Biochemist: The target is a HEPN domain-containing protein from Neisseria: MIDPKDFVDSAKTMIGENEIGNRNAVSRMYYGVYHTGLQFAFNCLGFTYTSGYSMHKQLIDFFKQQNRRDLKVIGRQMEKLRNARNEADYTLETYVSPEDAKLDLRMAFQTISQIQQLQERP

The starting binder is a nanobody: QGQLVESGGGLVQPGGSLRLSCADAGSGIGKDVVAWYRQAPGKERELVARILSNDNTYYADFVKGRFTISRDNAKSTLYLQMNSLKPEDTAMYYCARSRLRWDVITTYWGQGTRVTVSA

Modelled complex:
Amino acid sequence: MIDPKDFVDSAKTMIGENEIGNRNAVSRMYYGVYHTGLQFAFNCLGFTYTSGYSMHKQLIDFFKQQNRRDLKVIGRQMEKLRNARNEADYTLETYVSPEDAKLDLRMAFQTISQIQQLQERP
Amino acid sequence: QGQLVESGGGLVQPGGSLRLSCADAGSGIGKDVVAWYRQAPGKERELVARILSNDNTYYADFVKGRFTISRDNAKSTLYLQMNSLKPEDTAMYYCARSRLRWDVITTYWGQGTRVTVSA
Repeated sequence: MIDPKDFVDSAKTMIGENEIGNRNAVSRMYYGVYHTGLQFAFNCLGFTYTSGYSMHKQLIDFFKQQNRRDLKVIGRQMEKLRNARNEADYTLETYVSPEDAKLDLRMAFQTISQIQQLQERP
Repeated sequence: QGQLVESGGGLVQPGGSLRLSCADAGSGIGKDVVAWYRQAPGKERELVARILSNDNTYYADFVKGRFTISRDNAKSTLYLQMNSLKPEDTAMYYCARSRLRWDVITTYWGQGTRVTVSA
């Protein structure tokens, strides 16, 4: 059994060796953030989704539409990380630098920390 | 399946009360997302009330203040206390239990219990 945060911890170890490592790190850290957000939204916020549509988009939109600023911020951070993952996975001709991957990693850990703090509050 | 069994429905006069129960032969009611839904003839099934895994509760606007959802983890039972019943509350009432495994939400439904509110 693994925790979604384990993907982000693993991603940290991939940055800096070569470009494919940076790309894989960005992809894995987004996956860790996505599942952290999904578990929180389902268990604590009542999120559900419509089959046949992108669950990633539905989850991000769910956060962005909440009537709470802290949840909206999480949604925007998840959207930025998803866009970074899409570039890393599908835009083969660009360069993914270790510096950009490290910035994304900081946002990934920050997003998970924000969600964990919300889960701990009564 | 047949793990969720509703009871407590019946015929009641306007203004009356009923308590619906949903027993789970398994053990999921204590920690899963659980809910009551209803479906009137010719209408879509609609959420009545929900308890989330963190015990937060949600009520549909049409039932807020009149109904109370609760669960008893020791008995693995979900309840819906229904007060001040109106004819428009007439419907089949369904117990539901939902769990998330990775990115798949699975919902288990009971067979329903009928509530009729008439003069």

Where do they meet?

Structural biologist: On a mostly helical patch running from target Tyr34 to Leu45, plus Met55 and the loop from Gly46 to Tyr49. The nanobody's CDR2 lies along target Asn43 to Gly46, while its Val33 in CDR1 and Ser98, Leu100 and Ile105 in CDR3 gather around target Phe42. Numbering is sequential along each chain, with no antibody scheme. All structures and binding changes here are computed predictions, not observations.

Biochemist: What happens with D103W and I105F, both in CDR3?

Structural biologist: That variant comes out far behind the start in the prediction. Binder Asp103 originally rests against target His35, and Ile105 against target Phe42 and Tyr49. With both aromatic rings added, no reliable binding arrangement emerges. Crowding is plausible, but neither swap can be singled out.

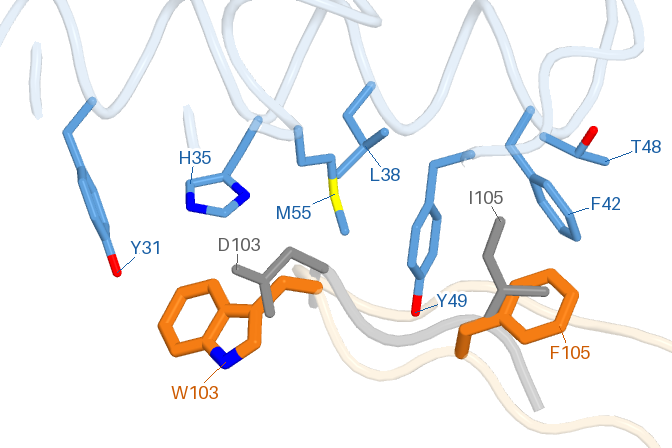
D103W and I105F, with old side chains gray, new ones orange and target residues, including His35, Phe42 and Tyr49, blue. Dashes in these pictures mark polar contacts in a single prediction; a bond that most other predictions lack is treated as absent in the text.

Biochemist: And Y58P with W102V?

Structural biologist: The pair comes out ahead in the prediction and becomes the best design so far. In CDR2, Tyr58 only grazes target Cys44 and Leu45, and proline makes no lasting contact. In CDR3, Trp102 lies against target Ile2, Phe7 and His35, whereas valine just brushes His35 and Leu38. Binder Leu52 also loses target Gly46. These losses don't explain the gain, though they suggest both rings are dispensable.

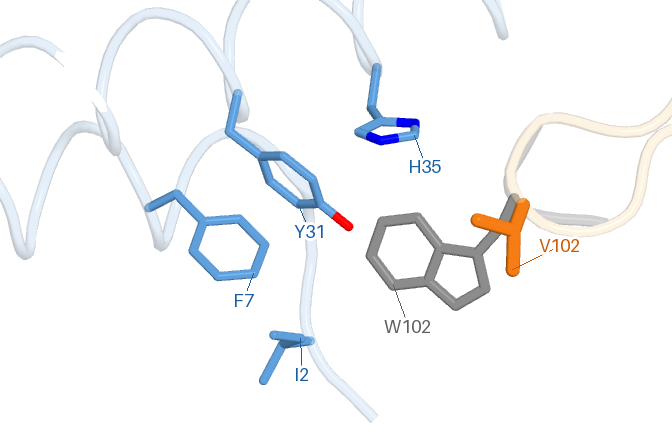
W102V beside target Ile2, Phe7, Tyr31 and His35.

Biochemist: Carrying those forward, what about N54D and L100I?

Structural biologist: They fall far behind in the prediction. Binder Asn54 in CDR2 sits against target Cys44, and Leu100 against target Leu38, Gln39 and Phe42, but the variant cannot be placed with confidence. Aspartate adds a charge and isoleucine branches closer to the backbone; either might spoil the fit.

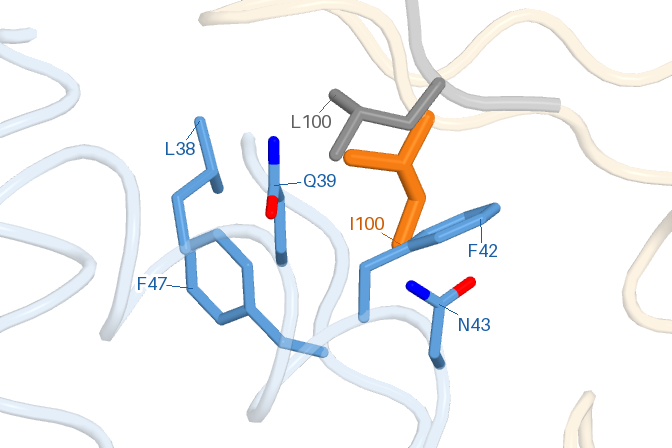
L100I, laid onto the earlier design's pose, near target Leu38, Gln39 and Phe42.

Biochemist: How does S53I with L100F fare?

Structural biologist: Far behind the best design so far, in the prediction. Binder Ser53 in CDR2 hydrogen-bonds to target Asn43, both backbone to backbone and through a further bond. After the swaps there is no dependable complex to inspect. Phenylalanine may be too bulky for Leu100's place against the target helix, though isoleucine could contribute.

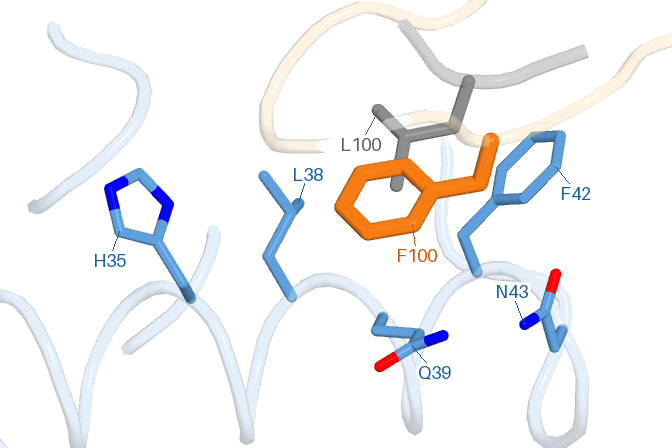
L100F with target Leu38, Gln39, Phe42 and Asn43.

Biochemist: What do S53Y and D103G do?

Structural biologist: They put the design far behind in the prediction, with no settled position on the target. In the best design so far, binder Asp103 touches target His35 and Met55 and makes a backbone hydrogen bond to target Tyr49. Glycine removes the side chain and may loosen CDR3, while tyrosine puts a large ring beside target Asn43. Their effects can't be separated.

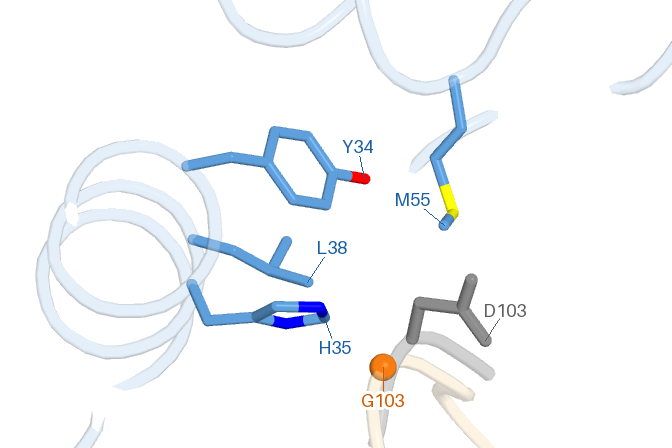
D103G among target Tyr34, His35, Leu38 and Met55.

Biochemist: Suppose the swaps are S53L and I105L.

Structural biologist: That comes out behind in the prediction. Binder Leu53 keeps the backbone bond to target Asn43 but loses serine's additional one. Binder Leu105 still meets target Phe42 and Tyr49, but lacks isoleucine's contact with Phe47 and backbone bond to Tyr49, and binder Asp103 leaves target Met55. New hydrogen bonds, from binder Asn54 to target Cys44 and binder Val102 to target His35, apparently don't compensate. Isoleucine's shape may suit the target loop better.

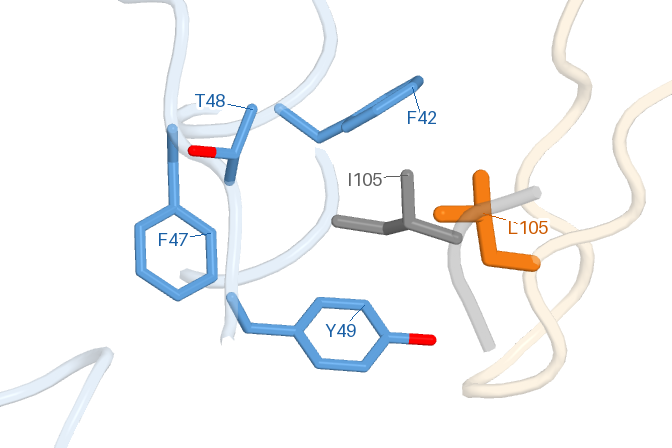
I105L next to target Phe42, Phe47, Thr48 and Tyr49.

Biochemist: What about two lysines, D103K and I105K?

Structural biologist: The prediction leaves them far behind, without a credible docked structure. One reverses the charge beside target His35 and Met55. The other puts a charge where isoleucine meets the target's aromatic Phe42, Phe47 and Tyr49, which is probably costly to bury.

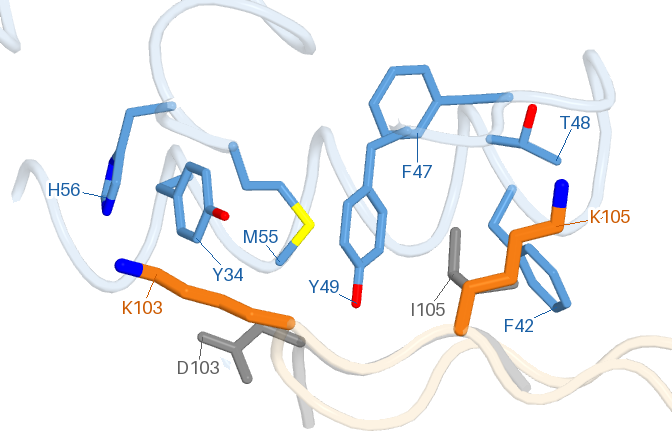
I105K and D103K, laid onto the earlier design's pose, near target Tyr34, Phe42, Tyr49 and Met55.

Biochemist: And S98F together with I105V?

Structural biologist: This variant also lands far behind in the prediction. Binder Ser98 and Ile105 both lean on target Phe42, and with both replaced the placement becomes uncertain. Phenylalanine may overfill serine's small space, while valine may be too short to replace isoleucine.

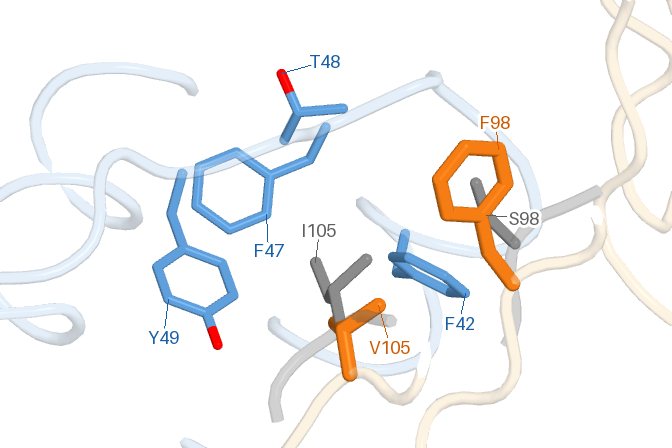
I105V and S98F around target Phe42, Phe47 and Tyr49.

Biochemist: How about N54D with S98T?

Structural biologist: Far behind in the prediction, and no convincing complex forms. Threonine adds only a methyl group beside target Phe42, and aspartate keeps asparagine's shape beside target Cys44. This repeated setback with N54D hints that negative charge is unwelcome at the end of that target helix, but threonine may also matter.

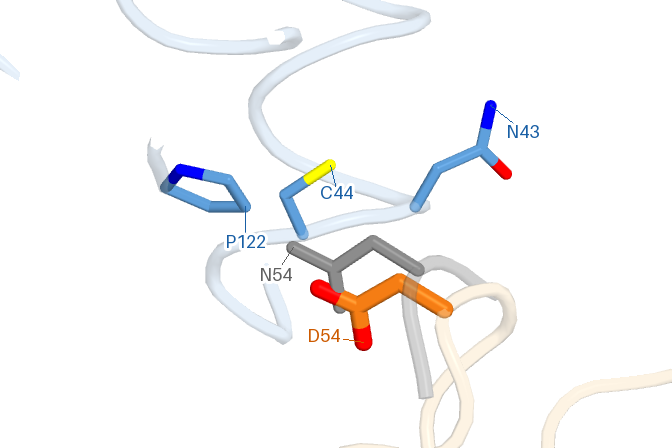
N54D with target Asn43, Cys44 and Pro122.

Biochemist: What comes of S53V and L100V?

Structural biologist: They come out about level in the prediction, so neither is kept. Binder Val53 retains the backbone bond to target Asn43, though not the additional one, and Val100 still reaches target Leu38, Gln39 and Phe42. Elsewhere, binder Asp103 loses target Met55, while binder Leu52, Asn54 and Val102 gain interactions with target Gly46, Cys44 and Tyr31, respectively. Since valine branches like isoleucine, branching alone can't explain the L100I variant.

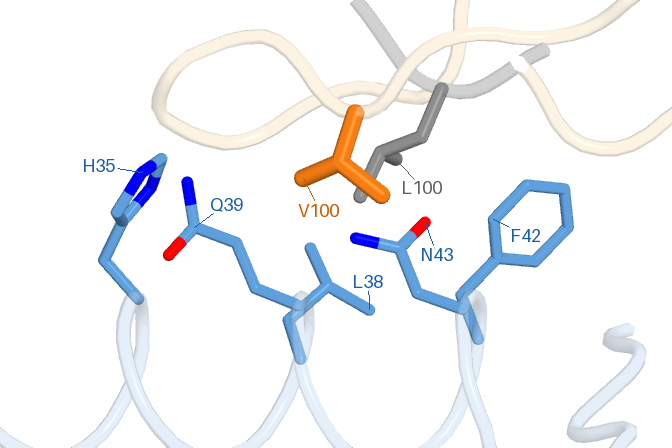
L100V facing target Leu38, Gln39 and Phe42.

Biochemist: And R99S plus V104G, in CDR3?

Structural biologist: That pair drops far behind in the prediction, with no trustworthy binding geometry. Binder Arg99 only skims target Phe42, as Val104 does target Tyr49, so direct contacts explain little. Glycine might make the loop too flexible to position its neighbours.

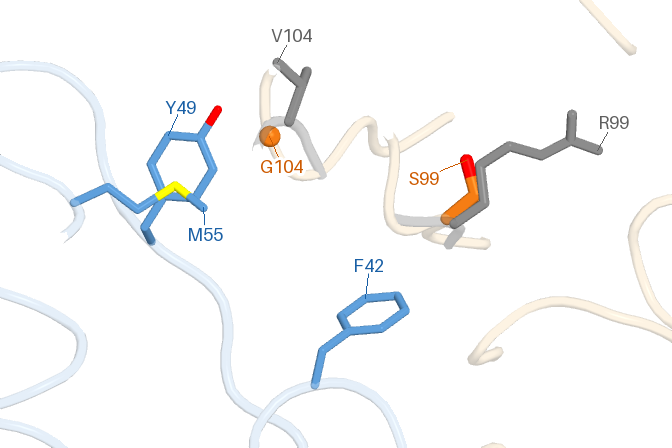
V104G and R99S near target Phe42, Tyr49 and Met55.

Biochemist: What about S53H and R99W?

Structural biologist: The prediction has them roughly even with the best design so far, which stays. Binder His53 keeps the backbone bond and packing with target Asn43, without serine's extra bond, and binder Leu52 regains target Gly46. Tryptophan, like arginine, hardly reaches target Phe42, so its large surface seems to go unused.

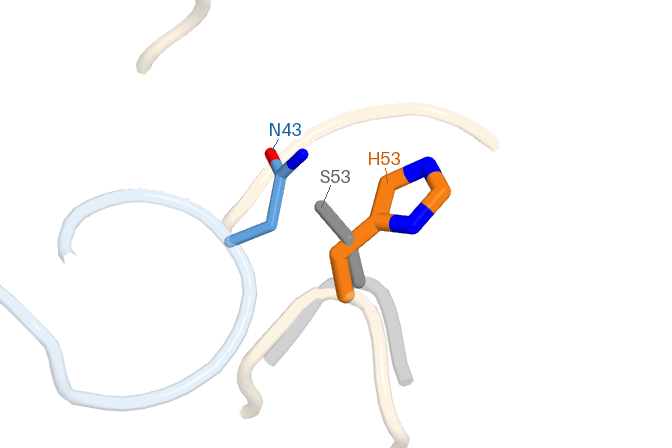
S53H beside target Asn43.

Biochemist: How do S53K and P58Q compare?

Structural biologist: They come out ahead in the prediction, giving a new best design so far. Binder Lys53 holds target Asn43 through the same backbone bond and packing, again without the extra bond. Binder Gln58 hydrogen-bonds to the backbone of target Leu45, where proline offers no stable contact. That bond is a plausible source of the gain, although lysine's share isn't isolated.

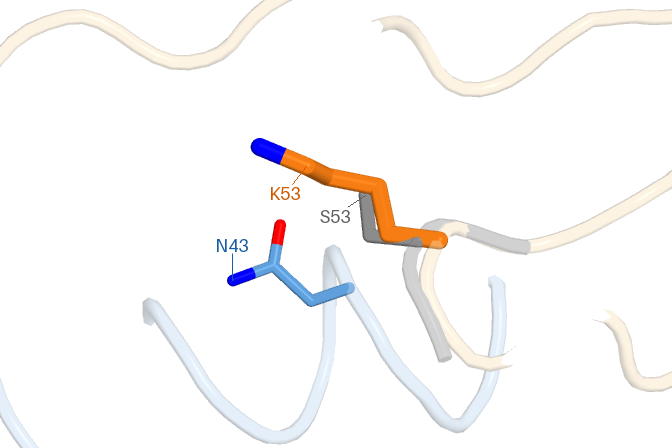
S53K beside target Asn43.

Biochemist: With those in place, what do N54D and L100V do?

Structural biologist: They end up far behind in the prediction. Binder Asn54 meets target Cys44 and Leu100 the patch around target Phe42, but the variant has no reliable placement. Valine at 100 is tolerated in an earlier pairing, whereas every variant containing N54D fares badly, so suspicion falls mainly on the aspartate.

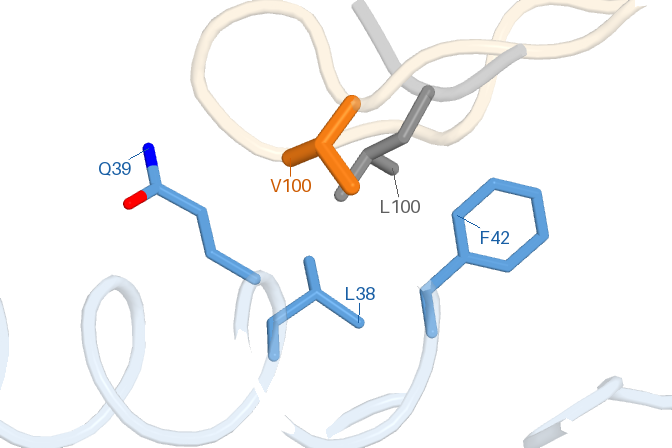
L100V with target Leu38, Gln39 and Phe42.

Biochemist: And R99L with V102G?

Structural biologist: This variant comes out ahead in the prediction, and both swaps are kept. Like their predecessors, binder Leu99 only grazes target Phe42, and Gly102 target His35 and Leu38. The changes lie elsewhere: binder Asp103 trades target His35 for packing and a hydrogen bond with target Tyr34, and binder Arg50 stops packing against target Gly46. Perhaps CDR3 settles differently, though neither swap can take sole credit.

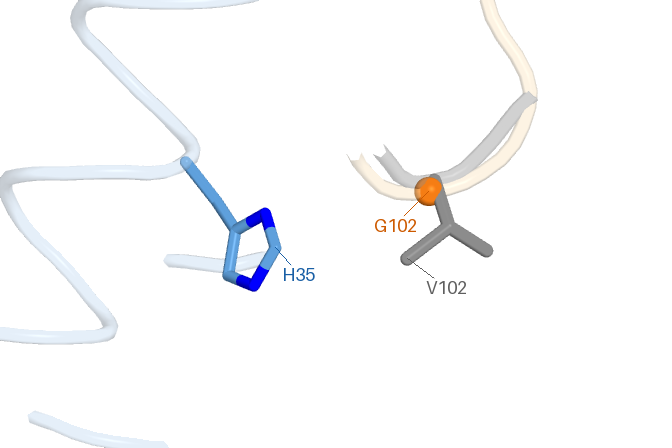
V102G beside target His35.

Biochemist: Which design is best overall?

Structural biologist: The one carrying S53K, Y58Q, R99L and W102G relative to the start: QGQLVESGGGLVQPGGSLRLSCADAGSGIGKDVVAWYRQAPGKERELVARILKNDNTQYADFVKGRFTISRDNAKSTLYLQMNSLKPEDTAMYYCARSLLRGDVITTYWGQGTRVTVSA

It comes out far ahead of the start in the prediction, with moderate confidence in the modelled interface.

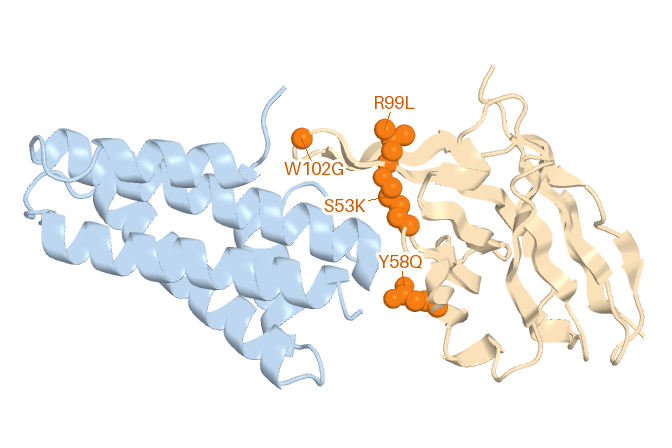
The whole final complex, with the target pale blue, the binder pale orange and side chains that differ from the start as orange spheres.

Biochemist: So what does this target want from a binder?

Structural biologist: The predictions favor compact packing around target Phe42, from binder Val33, a small Ser98, an aliphatic residue such as leucine at 100, and Ile105, which also bonds through the backbone to target Tyr49. They favor keeping Asp103, which reaches target Tyr34. In CDR2, Leu52 and a neutral Asn54 cover target Cys44, while Arg50, Lys53 and Gln58 hydrogen-bond to the target backbone at Gly46, Asn43 and Leu45, respectively. Position 53 bonds through its own backbone and accepts several side chains. Position 102 can be tiny, and 99 needn't be charged.

Because the swaps come in pairs, the warnings are inferences: the predictions disfavor aspartate at binder position 54, anything larger at 98, an aromatic ring at 100, glycine at 104, and replacing Asp103 or Ile105.